Target, diphthamide biosynthesis protein 3: MAMFHDEVEIEDFQHDEDTETYFYPCPCGNNFSITKENLENGDDVAMCPSCSLIIKGIYDKDQGLL

Starting antibody Fv, with heavy (HC) and light (LC) chains each numbered sequentially: VH: QVQLQESGPGLVKPSETLSLTCTVSGGSVSNKYSYHGWIRQPPGKGLEWIGSIHHRGISLYNPSLKSRVTISVDTSKNQFSLKMNSMTAADTAVYYCARRDQLKLSGGGYPFTLAFVYWGQGTLVTVSS VL: QSALTQPPSVSGAPGQRVAISCTGSSAIDFGKDGAHWYQQLPRTAPKLLIYGNTNRASGVPDRFSGSQSGTSASLVITGLQPEDEADYFCQSFDRSLNAHVFGTGTKVTVL

The two are predicted to dock like this:
């Protein structure tokens, strides 16, 4: 079962232009990630591929991404 | 530039609680891309991770120690701390505070990882009556 | 009982090559979680040497290199120098324990 670890403003994530993906550090040493496409489609869940943790990405659609 | 310094008693009696503090300078304990934590090393032995915490209270603990360990952050003093209950002779070790910082991997802007970039000098804690 | 096993010691003459293995249990995936390597000189704190399998930390000479093949990682020192005599620890994430783990440690002796 995944627990909602925290809620983090998307502007606090680090953006990678090559993959159009936003990253935030996970306690395990990997990263939570969510793609720009998923954010624009209303998804707010950033997932870590290494552990069961998830965080909620807070995004204001009126501000835009980038 | 970031520096960590442990403080606390070097001698603890069996069954009592160890309390250590790590002071962060040249950076902030509230850094959103960092985890702060504790690692110990019994004399002549290897390294054992105790736990790590993000300033927003997100933590991860070594399961073998979790029942008696608490790590906390005091942002007003730029410090984080370790409390470990029920100390025994087996807990005699050098205790290090350490900070995992986010590091960019080669090959451009993806991916990132975290590693223990900054370490305190270590403080010996002896458990003896 | 560490999820990461290293040989207790390796040795070499100055200028030679030594390699240190770090063998993980089935709970270890260096490709996803990364292998990190730390050098510990006598009576000092560990110092980050290699992170993310292959990346050298700031100020680390290029004679240090790392690699991985899933559950096995390796640190190689070429052109061995007397100042390389130290303990070396690998570190990664154990998925079954949900915990950071350090290898058993390897003492490098320069002959």
């Amino acid at each position: 079962m995944a627990m909602f670890h925290d809620e983090v403003e998307i502007e606090d994530f680090q953006h990678d232009e090559d993959t159009e993906t936003y990253f935030y550090p996970c306690p395990c040493g990997n990263n939570f990630s969510i793609t720009k496409e998923n954010l624009e489609n209303g998804d707010d869940v950033a997932m870590c591929p290494s552990c069961s943790l998830i965080i909620k990405g807070i995004y204001d659609k009126d501000q835009g991404l980038l | 530039q970031v520096q960590l310094q442990e403080s606390g008693p070097g001698l603890v009696k069996p069954s009592e609680t160890l309390s250590l503090t790590c002071t962060v300078s040249g950076g902030s304990v509230s850094n959103k891309y960092s985890y702060h934590g504790w690692i110990r090393q019994p004399p002549g032995k290897g390294l054992e991770w105790i736990g790590s915490i993000h300033h927003r209270g997100i933590s991860l603990y070594n399961p073998s120690l979790k029942s008696r360990v608490t790590i906390s952050v005091d942002t007003s003093k730029n410090q984080f701390s370790l409390k470990m209950n029920s100390m025994t002779a087996a807990d005699t070790a050098v205790y290090y505070c350490a900070r995992r910082d986010q590091l960019k991997l080669s090959g451009g802007g993806y991916p990132f990882t975290l590693a223990f970039v900054y370490w305190g000098q270590g403080t010996l804690v002896t458990v003896s009556s | 009982q560490s999820a990461l096993t290293q040989p207790p010691s390796v040795s070499g003459a100055p200028g030679q090559r030594v390699a240190i293995s770090c063998t993980g249990s089935s709970a270890i995936d260096f490709g996803k979680d990364g292998a990190h390597w730390y050098q510990q000189l006598p009576r000092t704190a560990p110092k980050l040497l290699i992170y993310g399998n292959t990346n050298r930390a700031s100020g680390v000479p290029d004679r240090f290199s790392g690699s991985q093949s899933g559950t096995s990682a390796s640190l190689v020192i070429t052109g061995l120098q007397p100042e390389d005599e130290a303990d070396y620890f690998c570190q990664s994430f154990d998925r079954s324990l949900n915990a950071h783990v350090f290898g058993t440690g390897t003492k490098v002796t320069v002959l």

All structures here are modeled, and every effect on binding is a prediction that has not been tested by experiment.

HC L60W ranks about the same as the starting design. The starting antibody has no reliable placement on the target, so the contacts of the original CDR-H2 leucine are unknown. In the variant, HC Trp60 rests against Pro27 in a target loop. An aromatic face is a natural partner for a proline ring, but this contact brings no predicted gain, and the starting design remains the parent sequence.

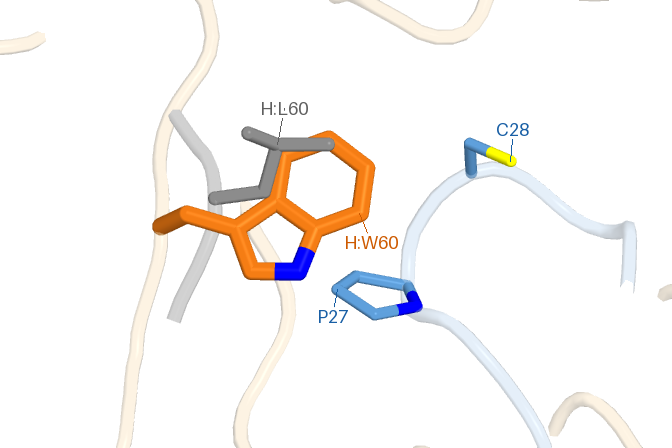
HC L60W beside target Pro27 and Cys28, with the old side chain in gray, the new one in orange and target residues in blue. These views use one predicted model apiece and draw its polar contacts as dashes; some don't hold up in repeat predictions, and the text doesn't count them.

HC Y33E + L60R + F112Y ranks worse than the parent sequence. The mutations replace an aromatic ring in CDR-H1 with an acid, put a positive charge in CDR-H2 and add a hydroxyl in CDR-H3. Neither antibody docks convincingly, so contacts cannot explain the decline or assign it to one mutation. The variant is dropped.

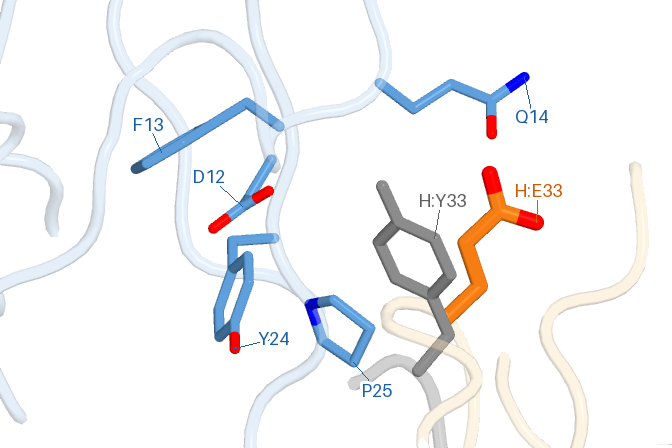
HC Y33E with target Asp12, Phe13, Gln14, Tyr24 and Pro25.

With HC G109Y, predicted binding is essentially unchanged. Replacing this CDR-H3 glycine adds a large ring and restricts the backbone, yet HC Tyr109 finds no lasting contact with the target. The extra surface appears to go unused, and the glycine stays.

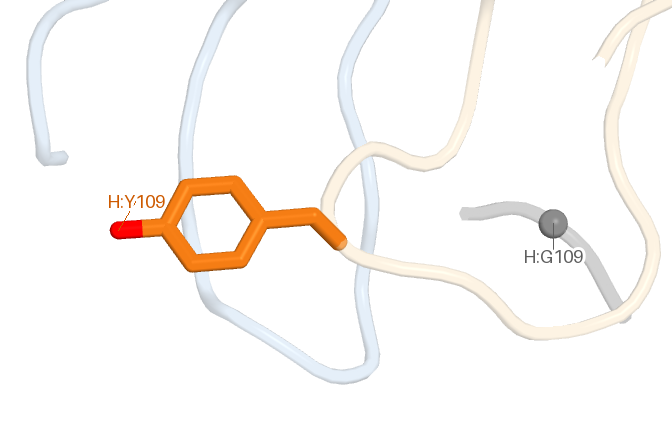
HC G109Y, with the old binder superimposed on the new pose and no target residue near enough to be drawn.

HC R56N + Q102Y + F112W ranks better and becomes the parent sequence. Where there was no dependable pose, there is now a defined interface. In CDR-H3, HC Tyr102 lies against target Gln14, Tyr24, Pro25 and Asn31, and it hydrogen bonds to Asn31 and to the backbone of Tyr24. HC Trp112 covers target Gln14 and Phe23, while its own backbone bonds to Asn31. In CDR-H2, HC Asn56 touches and hydrogen bonds to target Asp6. Broad aromatic side chains plausibly suit these target strands because they can cover both rings and amides, and tyrosine adds a polar tip that fixes its orientation. The three mutations arrive together, however, so their separate contributions are unknown.

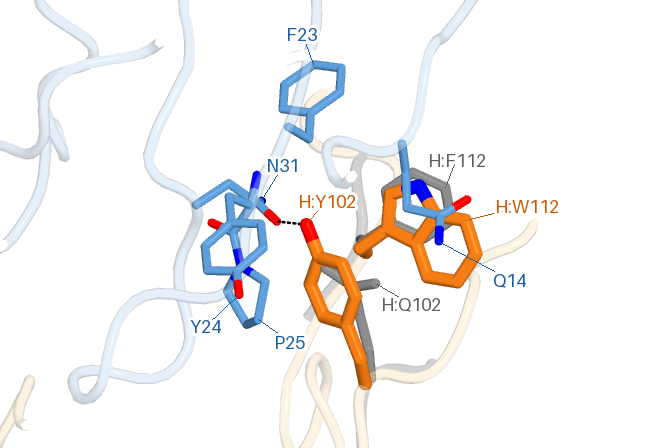
HC Q102Y + F112W among target Gln14, Phe23, Tyr24, Pro25 and Asn31.

LC F93D leaves the ranking about where it was. In CDR-L3, LC Phe93 sits against target Cys28, Ser50 and Cys51, whereas the shorter, charged aspartate only grazes Cys28 and Gly29. The heavy chain's contacts also change. HC Tyr35, His54 and Asn56 reach target Phe4, while HC Ile58 and Leu60 leave Pro27 and HC Lys32 loses its backbone bond to Tyr24. The gains may offset the losses, which would make this a trade between contacts and not evidence that the phenylalanine does nothing. The parent sequence keeps it.

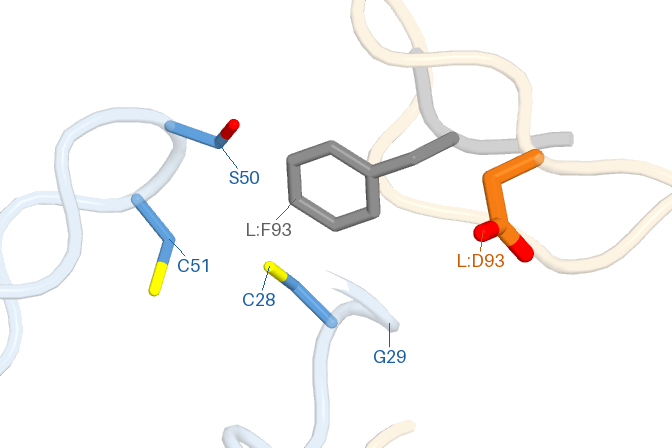
LC F93D near target Cys28, Gly29, Ser50 and Cys51.

Predicted binding is far weaker with HC Y33F. In the parent sequence, this CDR-H1 tyrosine packs against target Asp12, Gln14, Tyr24 and Pro25, and hydrogen bonds to Gln14 and to the backbone of Asp12. Phenylalanine keeps the ring and lacks only the hydroxyl, yet the variant has no reliable pose. The likely lesson is that this site needs a hydrogen-bonding group as well as a flat surface, since a plain ring would cover polar target atoms without giving them a partner. The mutation is discarded.

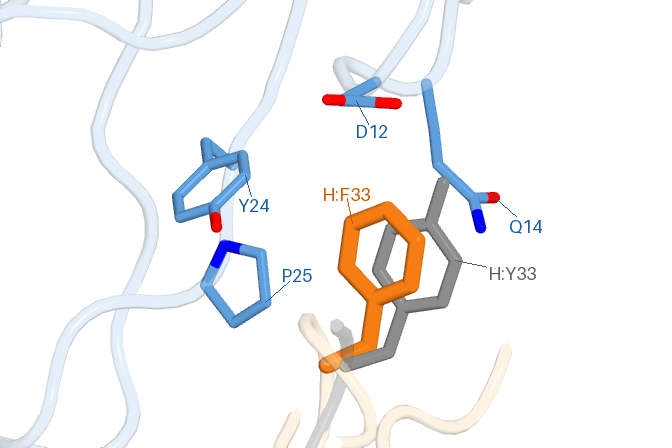
HC Y33F with target Asp12, Gln14, Tyr24 and Pro25.

HC R100Q ranks far better and is carried forward. The arginine in CDR-H3 donates a hydrogen bond to the backbone of target Pro27, while the glutamine makes only slight contact with that residue. Meanwhile, HC Leu114 gains packing against the same proline. A lost hydrogen bond would not by itself predict an improvement. One interpretation is that a long, charged side chain is costly to fit and desolvate beside this uncharged loop, and that the smaller, neutral amide lets the leucine settle against it.

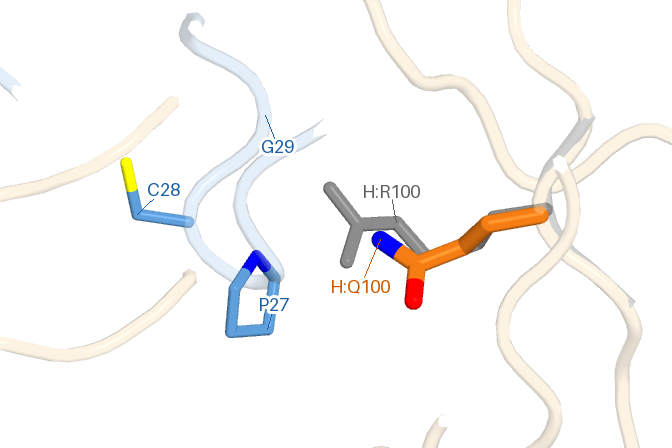
HC R100Q beside target Pro27, Cys28 and Gly29.

The variant HC Y33H + N56S with LC R95K ranks level with the new parent sequence. HC His33 preserves the bond to the backbone of target Asp12 and the packing against Gln14, Tyr24 and Pro25, although it no longer packs against Asp12 itself. Unlike phenylalanine, histidine has a hydrogen-bond donor in its ring, which may be why it can stand in for tyrosine. HC Asn56 only brushes target Val8 and Tyr24 in this parent sequence, and the serine is similarly marginal at Asp6. In CDR-L3, lysine gives up the hydrogen bond and close contact of LC Arg95 with target Ser50. LC Phe93 also loses Ser50, while HC Ile58 picks up packing and a backbone bond with target Asp6. With no net gain, none of these mutations is kept.

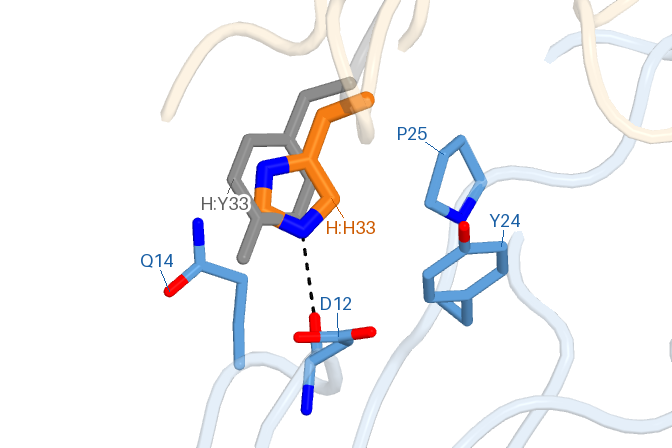
HC Y33H facing target Asp12, Gln14, Tyr24 and Pro25.

HC Y35K + P111N + T113L makes predicted binding much weaker. In the parent sequence, HC Tyr35 of CDR-H1 runs along target Pro25, Cys26 and Pro27 and bonds to the backbone of Pro25. In CDR-H3, HC Pro111 meets target Phe23 and HC Thr113 bonds to the backbone of Gly29. The variant cannot be placed with confidence. A flexible, charged lysine seems a poor substitute for a ring lying on prolines, but the other two mutations remove a rigid loop residue and a hydroxyl, and either could share the cost. The parent sequence stands.

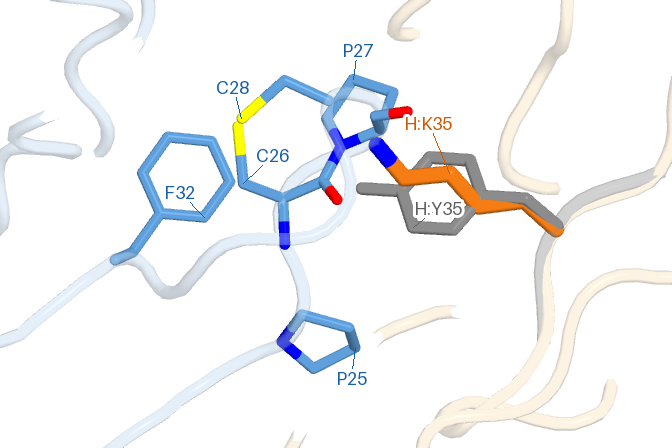
HC Y35K near target Pro25, Cys26, Pro27, Cys28 and Phe32, with the variant superimposed on the parent sequence's pose.

LC K32N has no appreciable effect on the ranking. This CDR-L1 position bonds to target Asn30 through its backbone, which asparagine supplies just as lysine does, so the side chain probably matters little. HC Tyr110 loses its packing against Asn30 without an evident penalty. The lysine is retained.

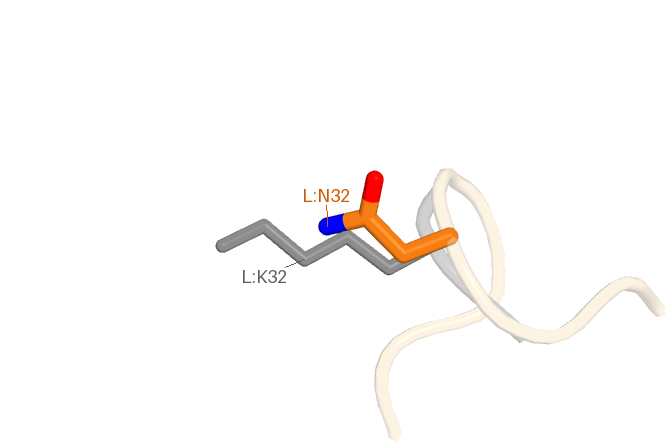
LC K32N, with no target residue close enough to be shown.

HC Y35I + P111T + L114F ranks far worse. Isoleucine removes both the ring and the hydroxyl that HC Tyr35 presents to the target's Pro25 to Pro27 segment, and threonine replaces the proline that meets target Phe23. HC Leu114 fits against target Pro25, Pro27 and Gly29, with a backbone-to-backbone hydrogen bond to Gly29, and a bulkier phenylalanine may crowd such a close approach. Again no credible pose remains. Both this variant and the earlier one containing HC Y35K alter HC positions 35 and 111, so suspicion falls on that pair without separating them. The variant is set aside.

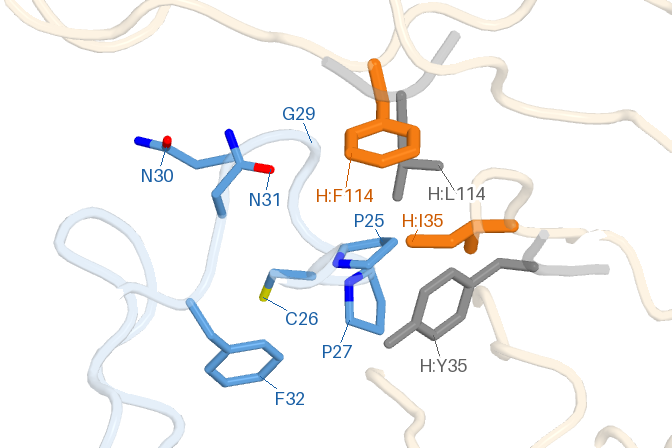
HC L114F + Y35I around target Pro25, Cys26, Pro27, Gly29, Asn30, Asn31 and Phe32.

Predicted binding is stronger with HC Y33H + L105Q + T113I, which becomes the parent sequence. HC His33 again holds the backbone of target Asp12 and lies against Gln14, Tyr24 and Pro25. In CDR-H3, neither leucine nor glutamine at HC position 105 makes a persistent target contact, and HC Ile113 exchanges the threonine's bond to the backbone of target Gly29 for a light touch. Nearby, HC Gln100 gains a bond to the backbone of target Pro27 and HC Pro111 reaches Asp16, while HC Leu114 loses Pro25. The mutated side chains add no direct contacts, so the benefit may come from a small adjustment of CDR-H3. It cannot be credited to any one mutation.

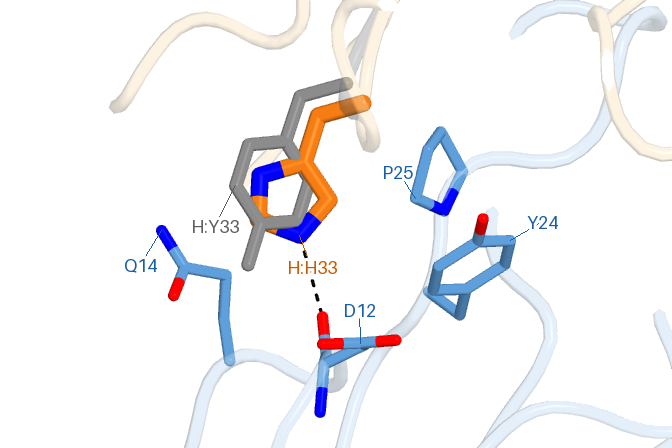
HC Y33H alongside target Asp12, Gln14, Tyr24 and Pro25.

Combining HC I58T with LC K32N + F93A gives a much worse ranking. HC Ile58 in CDR-H2 sits on a hydrophobic patch formed by target Pro27, Phe32 and Ile55, but the smaller, more polar threonine contacts Phe4 instead. LC Ala93 barely reaches target Cys28, where the phenylalanine covers Cys28, Ser50 and Cys51. LC position 32 only skims target Asn30 with either side chain. The changes spread as HC Gln100 and Leu114 lose their hold on target Pro27 and HC Asn56 loses a bond to Tyr24. New packing by HC Tyr102, Tyr110 and Leu114, on target Phe23, Asn31 and Pro25 respectively, does not compensate. Because LC K32N and a different replacement of LC Phe93 were each neutral in earlier backgrounds, HC I58T is the leading suspect, though losing two hydrophobic side chains at once may be what matters. The mutations are not adopted.

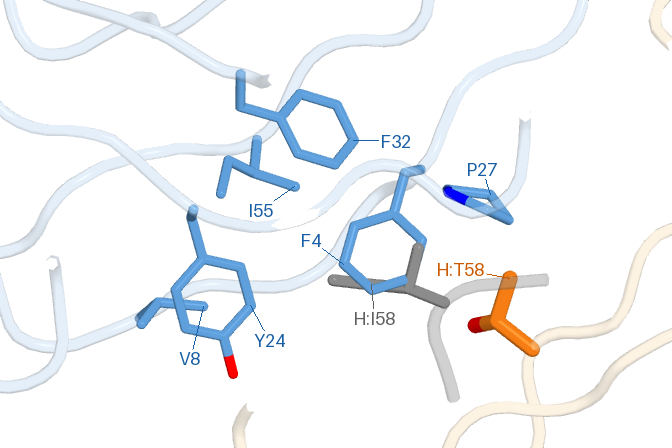
HC I58T with target Phe4, Val8, Tyr24, Pro27, Phe32 and Ile55.

HC K32R ranks on a par with the parent sequence. Both side chains at this CDR-H1 position pack against Asp12, in a helical part of the target, and form a salt bridge with it. The backbone bond to target Tyr24 also persists. Either long, positive side chain appears to serve, and lysine stays in place.

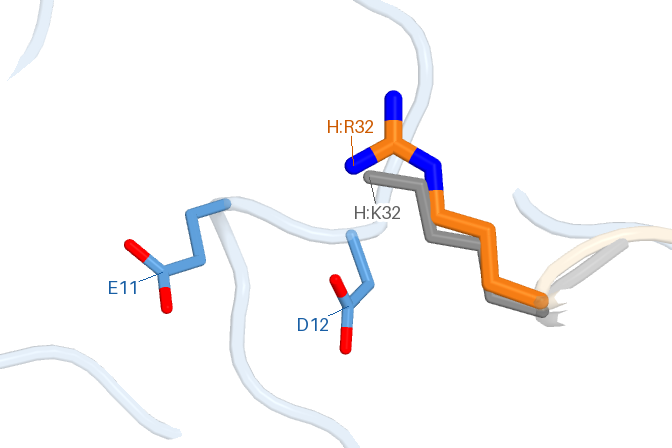
HC K32R near target Glu11 and Asp12.

For HC Y35K + S59T + Y102H, predicted binding is far weaker. HC Lys35 makes only glancing contact with target Pro27 and Cys28, losing the tyrosine's packing and its bond to the backbone of Pro25. HC His102 abandons target Gln14, Tyr24 and Asn31, and instead touches Pro25 and Gly29 and bonds to the backbone of Cys26. HC Thr59 loses the serine's already faint contacts. The antibody shifts on the target, HC His33 lets go of target Asp12 and Gln14, and new contacts from HC Lys32, His54 and Lys104 fail to make up the difference. The two tyrosines probably help set the position of the whole interface, although their roles are not separated here. Both remain in the parent sequence.

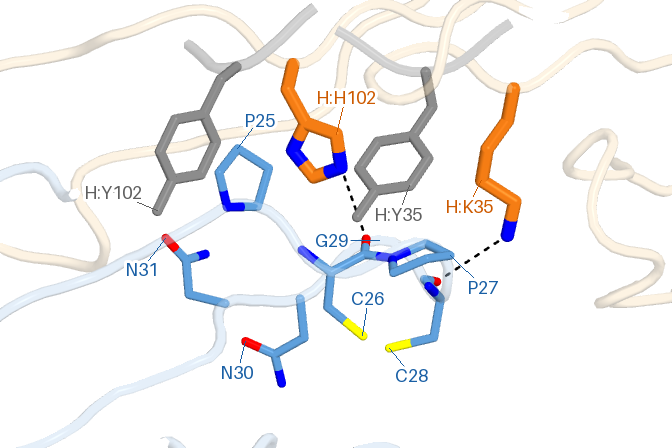
HC Y102H + Y35K along the target segment from Pro25 to Asn31.

HC S59F neither raises nor lowers the ranking appreciably. Despite its size, phenylalanine at this CDR-H2 position only skims target Pro27 and Leu53, as serine does, which suggests that the side chain is poorly placed to reach them. HC Gln100 loses its bond to the backbone of target Pro27 at no apparent cost. The serine is kept.

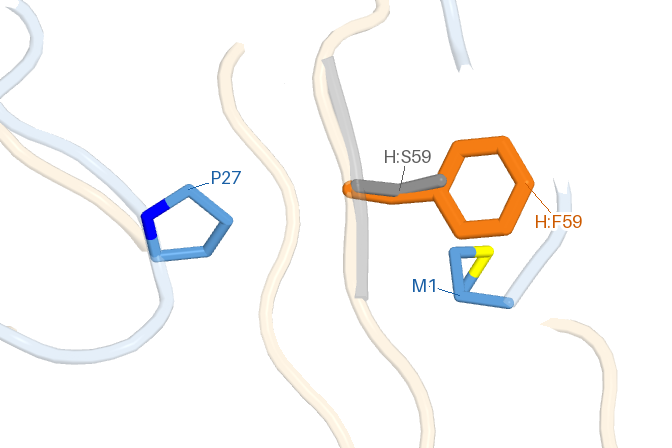
HC S59F with target Met1 and Pro27.

LC K32N, now on the current parent sequence, again leaves predicted binding about the same. Lysine and asparagine both make only marginal contact with target Asn30, consistent with a position at the edge of the interface where charge counts for little. The parent sequence is unchanged.

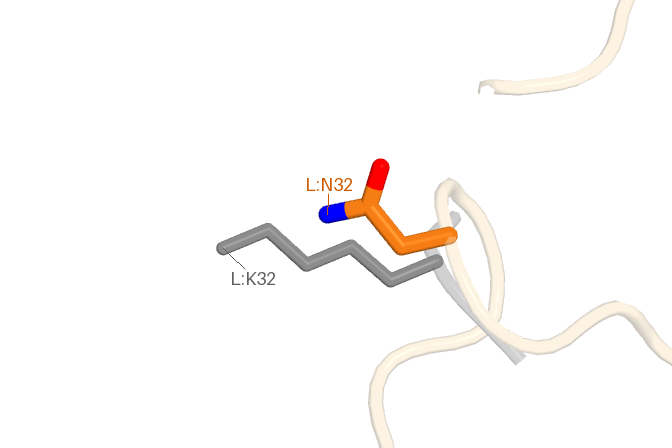
LC K32N on its own, as no target residue lies near enough to be drawn.

The best design overall carries HC Y33H + R56N + R100Q + Q102Y + L105Q + F112W + T113I and the original light chain. It ranks far better than the starting design and has a confidently modeled interface.

Its sequence is: VH: QVQLQESGPGLVKPSETLSLTCTVSGGSVSNKHSYHGWIRQPPGKGLEWIGSIHHNGISLYNPSLKSRVTISVDTSKNQFSLKMNSMTAADTAVYYCARQDYLKQSGGGYPWILAFVYWGQGTLVTVSS VL: QSALTQPPSVSGAPGQRVAISCTGSSAIDFGKDGAHWYQQLPRTAPKLLIYGNTNRASGVPDRFSGSQSGTSASLVITGLQPEDEADYFCQSFDRSLNAHVFGTGTKVTVL

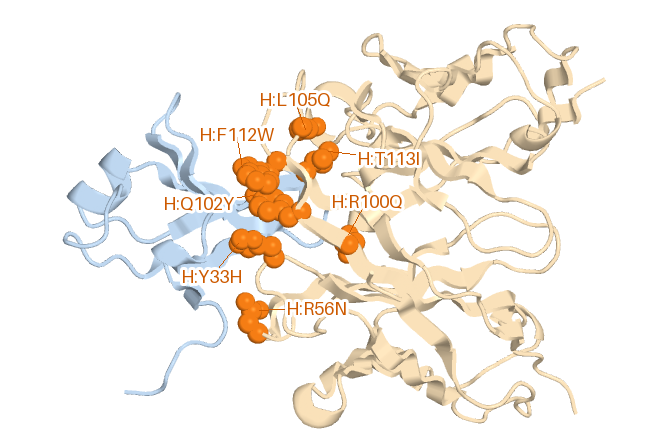
The whole final complex, with the target in pale blue, the binder in pale orange and side chains that differ from the start as orange spheres.

The predictions favor a binder that surrounds the target's Tyr24 to Asn31 segment with rings and uncharged side chains while pairing with its exposed backbone. HC Tyr35 and Tyr102 do both jobs, and HC Trp112 and Pro111 extend the packing to target Gln14, Asp16 and Phe23. Around target Pro27, the favored arrangement is hydrophobic HC Ile58, Leu60 and Leu114 with neutral glutamine in place of arginine at HC position 100. Target Asp12 is best met by a hydrogen-bonding ring, tyrosine or histidine, at HC position 33, next to lysine or arginine at HC position 32. HC His54 and Asn56 add bonds to target Tyr24. The light chain borders the site, with LC Asp33, Phe93, Arg95 and His100 contacting the target loops around Cys28, Asn30 and Ser50, and it tolerates some substitution.

The clearest things to avoid, according to the models, are a ring without a polar group at HC position 33 and arginine at HC position 100. Replacing HC Tyr35, Ile58, Tyr102, Pro111 or Leu114 also looks risky, though that evidence comes only from combined mutations. Extra bulk at HC positions 59, 60 and 109 brings no predicted advantage in the backgrounds tried.